Reading a Minibinder Interface on a Bacterial Aspartyl Protease

The target is a bacterial aspartyl protease, or possibly one domain of it. The site is a surface of strands and loops, where nonpolar patches lie among polar groups.

Target sequence: MGVTFQKVRISNPRRPGTRAVEVEFLVDTGAIFSVVPRTLLRKLGIRPMDRQQFSLADGTKQEYPVGEAFFELGDKRATSRVVFAPPSVTPLLGAFTLESLGLMVNPVTRELTPMRLILAAGVGPFHPRLSSQEATAIVS

Starting binder, 73 residues: SEEEIRQIYAEARERARSMFEFLMRPAEPARERNGEGEGAAEEDRAFLEVIFQQNYEFYVREGLRRLLAAQAQ

Folding the sequences together gives this model.
Amino acid sequence: MGVTFQKVRISNPRRPGTRAVEVEFLVDTGAIFSVVPRTLLRKLGIRPMDRQQFSLADGTKQEYPVGEAFFELGDKRATSRVVFAPPSVTPLLGAFTLESLGLMVNPVTRELTPMRLILAAGVGPFHPRLSSQEATAIVS
Amino acid sequence: SEEEIRQIYAEARERARSMFEFLMRPAEPARERNGEGEGAAEEDRAFLEVIFQQNYEFYVREGLRRLLAAQAQ
Repeated sequence: MGVTFQKVRISNPRRPGTRAVEVEFLVDTGAIFSVVPRTLLRKLGIRPMDRQQFSLADGTKQEYPVGEAFFELGDKRATSRVVFAPPSVTPLLGAFTLESLGLMVNPVTRELTPMRLILAAGVGPFHPRLSSQEATAIVS
Repeated sequence: SEEEIRQIYAEARERARSMFEFLMRPAEPARERNGEGEGAAEEDRAFLEVIFQQNYEFYVREGLRRLLAAQAQ
């Protein structure tokens, strides 16, 4: 099971300087927007600002409320869209939030690494992505 | 080739299914399950089916992109 958890602080971007909460997110690059239990978002005073439509496997669609949360991880900071999830759903750290924080997932180690601007002389970091399984030793 | 494409879809489905099954497990032991019971479990499942679909589509797109890049070489 190649899962990565990351503790990230979230707060209300409309109330700068207010208390942030540390949340342990499951990193999920397959999720477009980050997912946070709605009870936690409401405790932070984050209100829905829009609704986002999502497709199901059978082609039907469902809507969920979305809003904005301020994310902090180390010295990285960004406001990113979040989906108001049911209270018991595991928080997910999604692709747009990762990019907003300047982070990417190392496909071998499954760890978050800083994005780096690569000069035109080369492609991005070269890494083996063909390993038979996702069992990965953490190497920094 | 058709076989490579089938493999991409199969791998995408397996990865998304593994994530879905992981997320369907309670994060806390049963003691943390609130008294909502049936309604909460149905709501969680409905939401996680949306997440399954997003992950599946993402893995398919990544797989196809990699296949096309490999064939261009």

The binder meets the site with two helices. The first lies against the target's Val3, Phe5 and Leu26, and the second runs from the target's Arg38 to its Asp28. All structures here are computed, and each effect on binding is a prediction, not a measurement. Every candidate carries one or more swaps in the binder and is compared with the incumbent, the best design so far.

1. What happens with histidine in place of Phe47, leucine in place of Glu49 and threonine in place of Ile51, all on the second helix? Prediction: the combination is strongly harmful, and no reliable pose emerges. In the incumbent, Phe47 nestles among the target's Val35, Tyr64, Val83, Ala85, Pro86 and Val89. Ile51 rests on the target's Leu92, while Glu49 only grazes its Leu56. Making two nonpolar contact residues more polar is a plausible cause, though the swaps cannot be separated.

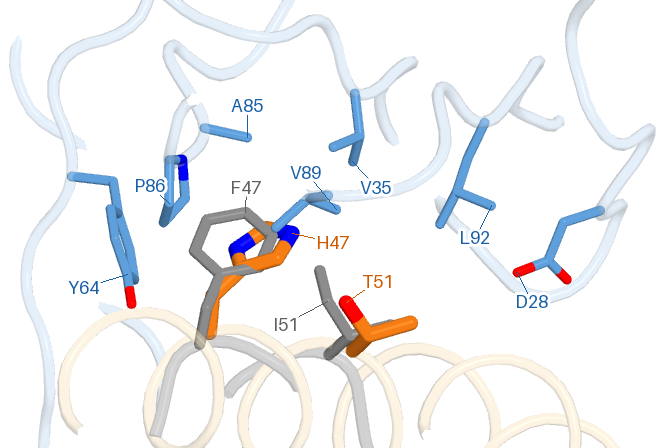
Histidine 47 and threonine 51 near the target's Val35, Tyr64 and Leu92, with old side chains gray, new ones orange and target residues blue. In every panel, a dashed line is a polar contact in that particular model; only those that persist from model to model count as bonds in the text.

2. How does the binder fare with glutamine in place of Glu43, leucine in place of Glu49 and alanine in place of Asn55? Prediction: it scores far below the incumbent, without a dependable placement. Glu43 normally forms a salt bridge with the target's Arg38, and Asn55 hydrogen-bonds to the target's Asp28. Glutamine lacks the charge and alanine the polar group, so either loss could matter.

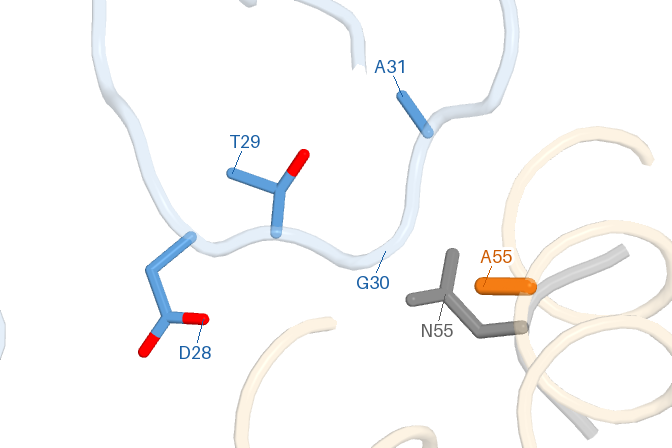
Alanine in place of Asn55, near the target's Asp28 and Gly30.

3. What follows from serine in place of Phe47, leucine in place of Val50 and glutamine in place of Asn55? Prediction: the effect is negative. Serine trades the ring's broad packing for a hydrogen bond to the backbone of the target's Phe84. Leu50 extends from the target's Phe54 to its Tyr64 and Val83, and Gln55 still bonds to its Asp28. The binder shifts and the Glu43 salt bridge breaks, so the new contacts apparently fail to repay the losses.

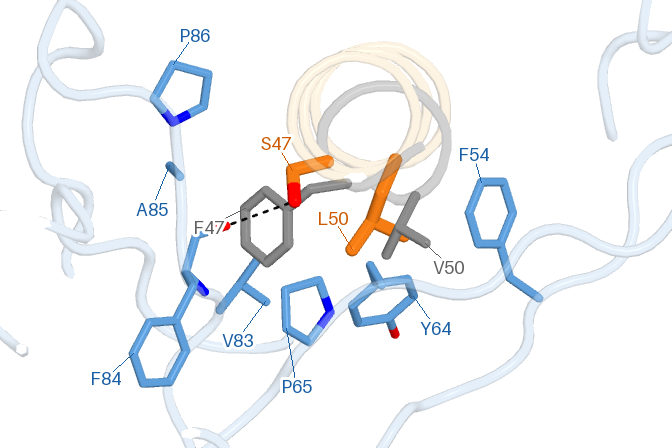
Serine 47 and leucine 50 by the target's Phe54, Tyr64 and Phe84, with the old binder overlaid on the new pose.

4. What about histidine in place of Asn55, alone? Prediction: it is helpful, and this candidate becomes the incumbent. Histidine keeps the hydrogen bond to the target's Asp28 and the contact with its Gly30, and now packs against Asp28 too. A ring that both bonds and covers surface probably suits this spot. The gain comes even though the first helix loses packing on the target's Leu26 and Leu92.

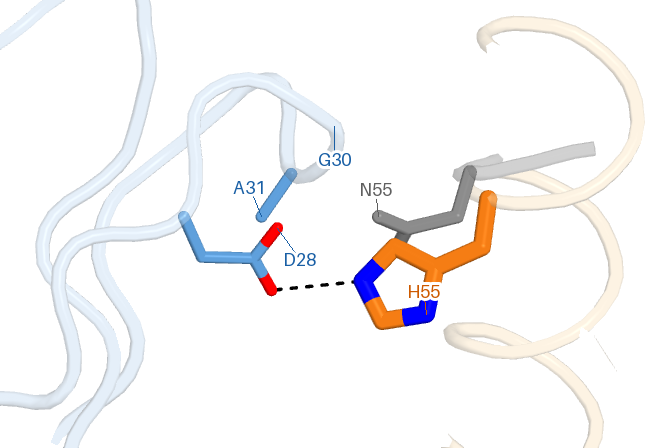
Histidine in place of Asn55, by the target's Asp28, Gly30 and Ala31.

5. What does proline in place of Phe47 do? Prediction: it is computed to be highly unfavorable. Of the target residues around the old ring, only Tyr64 remains in contact. The binder moves, and its Asp44 loses a hydrogen bond to the target's Ser88. Proline probably fills too little of the pocket, and may also distort the helix.

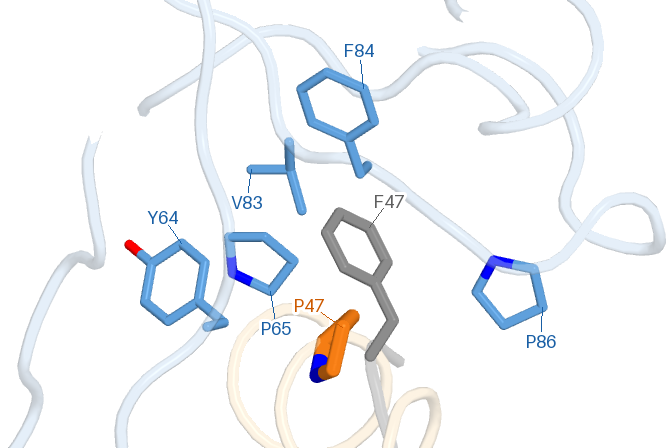
Proline in place of Phe47, near the target's Tyr64 and Pro86, with the old binder overlaid on the new pose.

6. And leucine in place of Phe47? Prediction: this scores far below the incumbent, and its position on the target is uncertain. Leucine is nonpolar and comfortable in a helix, so those properties alone seem insufficient. The pocket between the target's Val35, Tyr64 and Pro86 appears to want the size and flat face of phenylalanine.

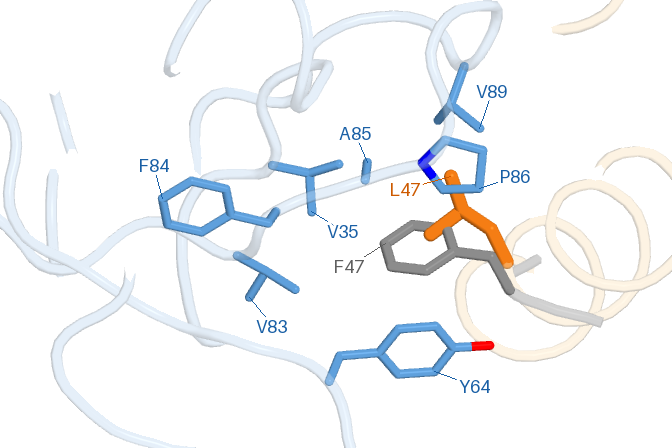
Leucine in place of Phe47, overlaid on the earlier pose by the target's Val35, Tyr64 and Pro86.

7. What is the effect of glutamine in place of Glu43, by itself? Prediction: it is sharply negative, with no trustworthy pose. Glutamate pairs with the target's Arg38 and leans on its Pro86. Glutamine has nearly the same shape but is neutral, which points to the charge as what counts. This swap could suffice to explain candidate 2.

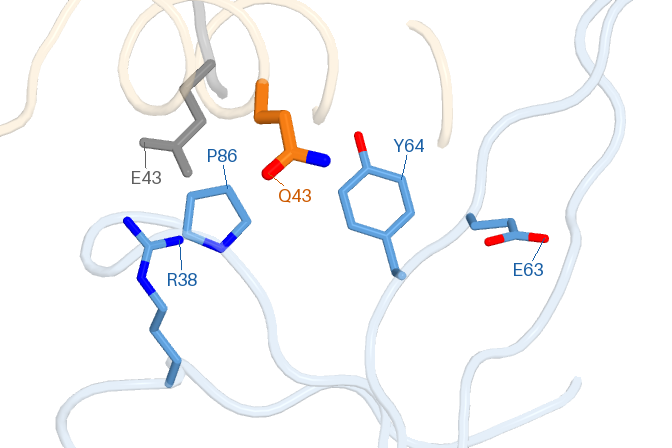
Glutamine in place of Glu43, overlaid on the earlier pose by the target's Arg38 and Pro86.

8. What comes of proline in place of Leu23, phenylalanine in place of Ile51 and leucine in place of Phe58? Prediction: the set is very harmful, and the binder finds no convincing placement. The original residues touch, in turn, the target's Thr90, its Leu92, and its Thr29 and Gly30. Proline may bend the first helix, phenylalanine may crowd its neighbors, and leucine may cover the loop poorly. None can be singled out.

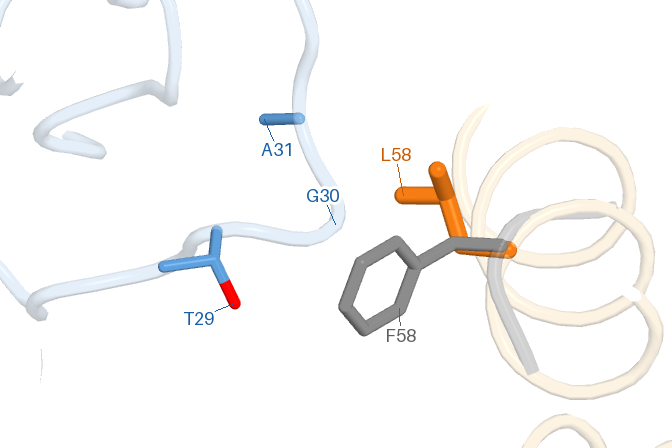
Leucine in place of Phe58, overlaid on the earlier pose by the target's Thr29 and Gly30.

9. How does leucine in place of Gln53 compare? Prediction: it scores far below the incumbent. Leucine still packs on the target's Ser55, Leu56 and Ala57, but cannot make glutamine's hydrogen bond to the Ala57 backbone. The binder's Ile51 also loses touch with the target's Leu92. These changes do not establish why the penalty is so large.

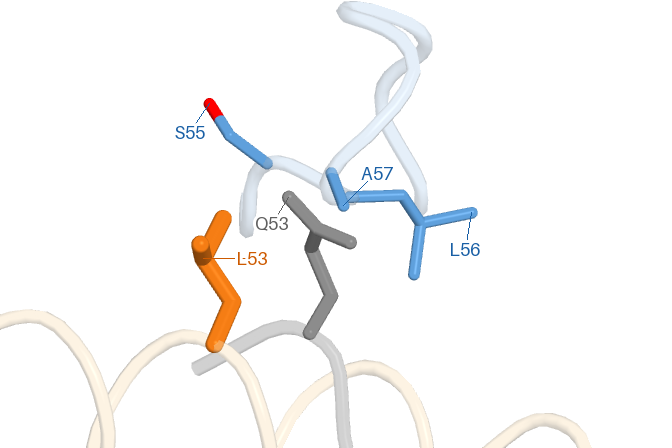
Leucine in place of Gln53, against the target's Ser55, Leu56 and Ala57.

10. What happens with tryptophan in place of Glu43? Prediction: it is strongly unfavorable, leaving no credible pose. A large ring might in principle lie against the target's Pro86, but it offers no negative charge to the target's Arg38. Together with glutamine, this suggests that neither matching shape nor added bulk substitutes for the salt bridge.

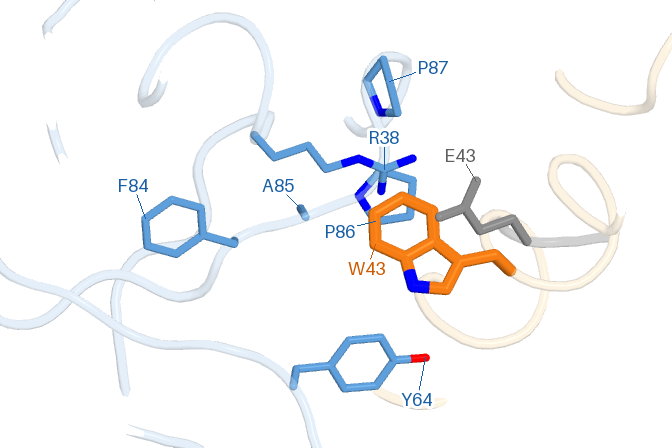
Tryptophan in place of Glu43, overlaid on the earlier pose by the target's Arg38 and Pro86.

11. What about glutamate in place of Pro29, lysine in place of Glu49 and tyrosine in place of Phe58? Prediction: the effect is strongly positive, and all three swaps pass into the new incumbent. Tyrosine keeps the ring packing on the target's Thr29 and Gly30 and adds a hydrogen bond to Thr29. Binder position 29 makes no lasting contact either way, and position 49 still only brushes the target's Leu56. The binder's Ala27 and Ala30 now meet the target's Ser88, while Asp44 loses its bond there. The new hydroxyl is an appealing explanation, but removing proline might also reshape the first helix, so the credit stays with the group.

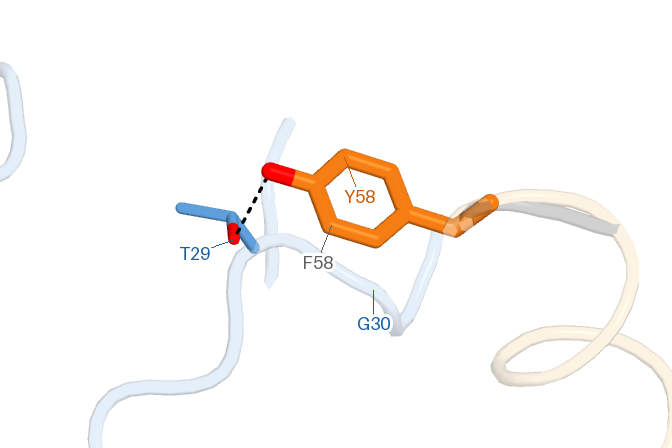
Tyrosine in place of Phe58, by the target's Thr29 and Gly30.

12. What does aspartate in place of Glu57 do? Prediction: it is harmless, scoring about level with the incumbent, which stays. Neither side chain keeps steady contact with the target, so shortening this one while retaining its charge probably matters little.

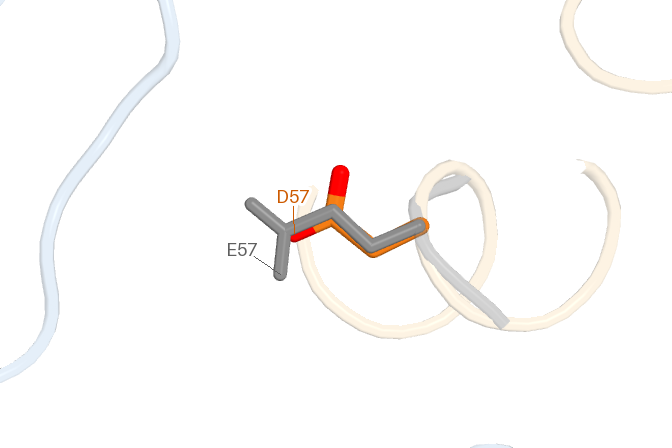
Aspartate in place of Glu57, with no target residue close enough to draw.

13. What follows from aspartate in place of Arg15, methionine in place of Val50 and isoleucine in place of His55? Prediction: the candidate scores far below the incumbent and has no reliable pose. Arg15 sits near the target's Arg110, so reversing its charge could ease repulsion. However, methionine may overfill the space by the target's Phe54, Leu56 and Gln62, and isoleucine cannot hydrogen-bond to its Asp28. Any benefit at position 15 is hidden.

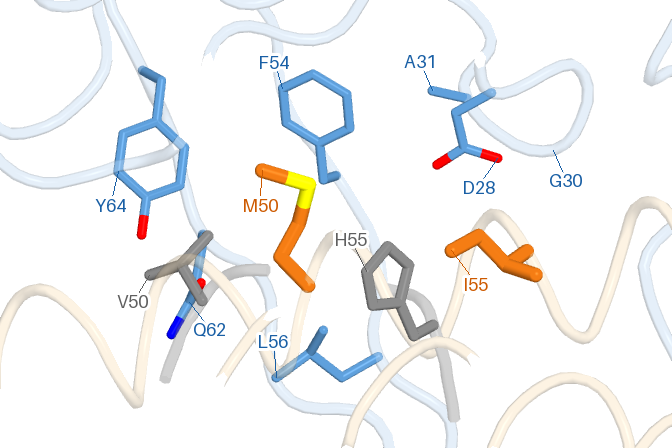
Methionine 50 and isoleucine 55 near the target's Phe54, Leu56 and Asp28.

14. And arginine in place of His55, alone? Prediction: it is computed to be very unfavorable. Arginine forms a salt bridge with the target's Asp28 and still packs on its Gly30. Next door, though, the binder's Gln54 loses both its packing on the target's Ile32 and its hydrogen bond to that backbone. The longer side chain may gain its charge pair at the expense of the surrounding fit.

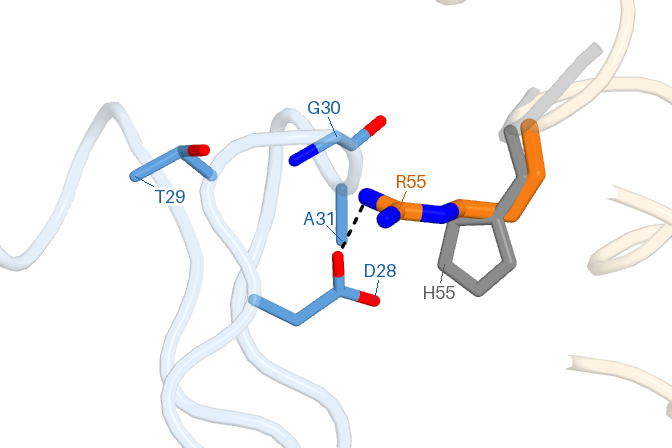
Arginine in place of His55, by the target's Asp28 and Gly30.

15. How do glutamate in place of Ser18, proline in place of Ala46 and phenylalanine in place of Tyr58 fare together? Prediction: they are harmful. Phenylalanine retains the packing but drops the hydrogen bond to the target's Thr29. Position 18 loses a faint contact with the target's Met1, and position 46 still just skims its Tyr64. The binder shifts, taking Ala27 and Ala30 off the target's Ser88. This fits a useful tyrosine hydroxyl, but a proline within the second helix could also be responsible.

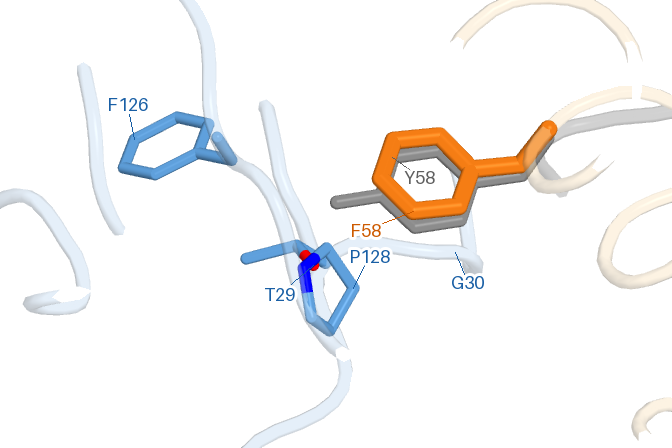
Phenylalanine in place of Tyr58, by the target's Thr29 and Gly30, with the old binder overlaid on the new pose.

16. What comes of valine in place of Ala30, leucine in place of Gln53 and phenylalanine in place of Gln54? Prediction: the effect is negative. Val30 keeps contact with the target's Ser88, and the new ring packs on the target's Ile32 and Phe54. The glutamines' hydrogen bonds to the backbones of the target's Ala57 and Ile32 disappear, and Leu53 touches only its Leu56. Since leucine at 53 is already unfavorable alone in candidate 9, the other swaps remain hard to judge.

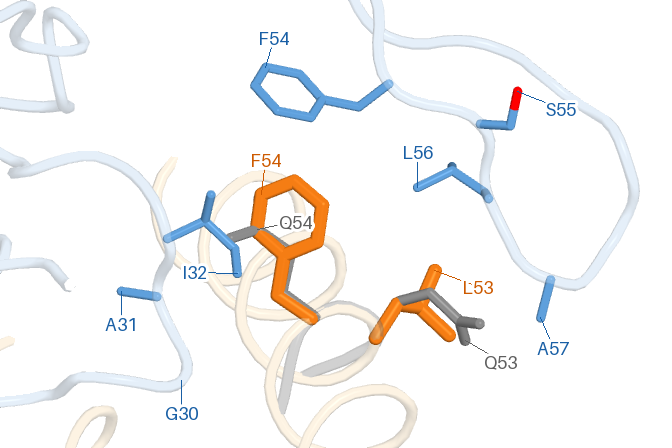
Leucine 53 and phenylalanine 54 by the target's Ile32, Phe54 and Leu56, with the old binder overlaid on the new pose.

17. What happens with methionine in place of Gln53? Prediction: it scores about the same as the incumbent, which is retained. The binder shifts, and methionine packs on the target's Leu56 and Ala57 without the backbone hydrogen bond. That bond therefore seems dispensable, and its loss cannot by itself explain leucine's penalty. Glutamine and methionine are both long and flexible, whereas leucine's bulkier fork may fit poorly.

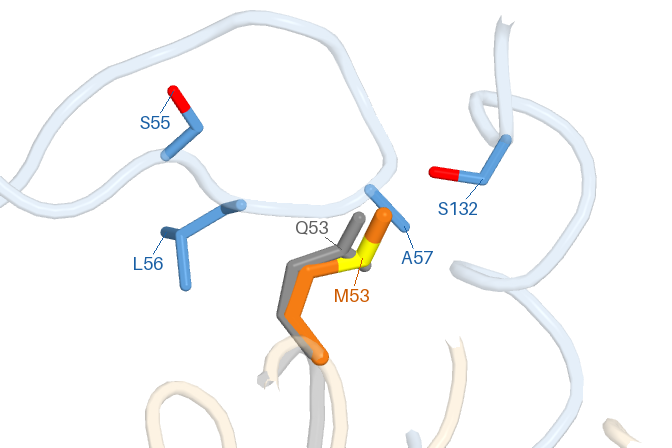
Methionine in place of Gln53, by the target's Leu56 and Ala57, with the old binder overlaid on the new pose.

The best design overall is candidate 11, which carries Glu29, Lys49, His55 and Tyr58. It scores far above the starting binder, and its interface is modelled with confidence.

Final sequence: SEEEIRQIYAEARERARSMFEFLMRPAEEARERNGEGEGAAEEDRAFLKVIFQQHYEYYVREGLRRLLAAQAQ

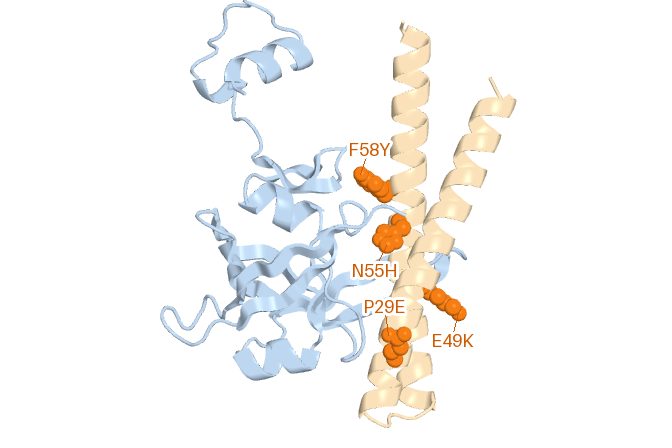
The final complex, with the target pale blue, the binder pale orange and side chains that differ from the start as orange spheres.

What does this target want from a binder? The predictions favor an interface carried mainly by the second helix. Position 43 needs a negative charge facing the target's Arg38, and position 47 a phenylalanine ring in the pocket around its Val35, Tyr64 and Pro86. Histidine is the best residue tried at 55, against the target's Asp28, and a long, flexible side chain suits 53.

Less certain, because they are never changed alone, are tyrosine at 58 by the target's Thr29, glutamine at 54 by its Ile32, and the nonpolar Val50 and Ile51. On the first helix, Phe22 supplies packing that no candidate tests.

The predictions argue against neutralizing position 43, shrinking 47, placing leucine at 53 or placing arginine at 55. They favor judging a new contact by what it does to its neighbors, since even an added salt bridge can accompany much weaker predicted binding.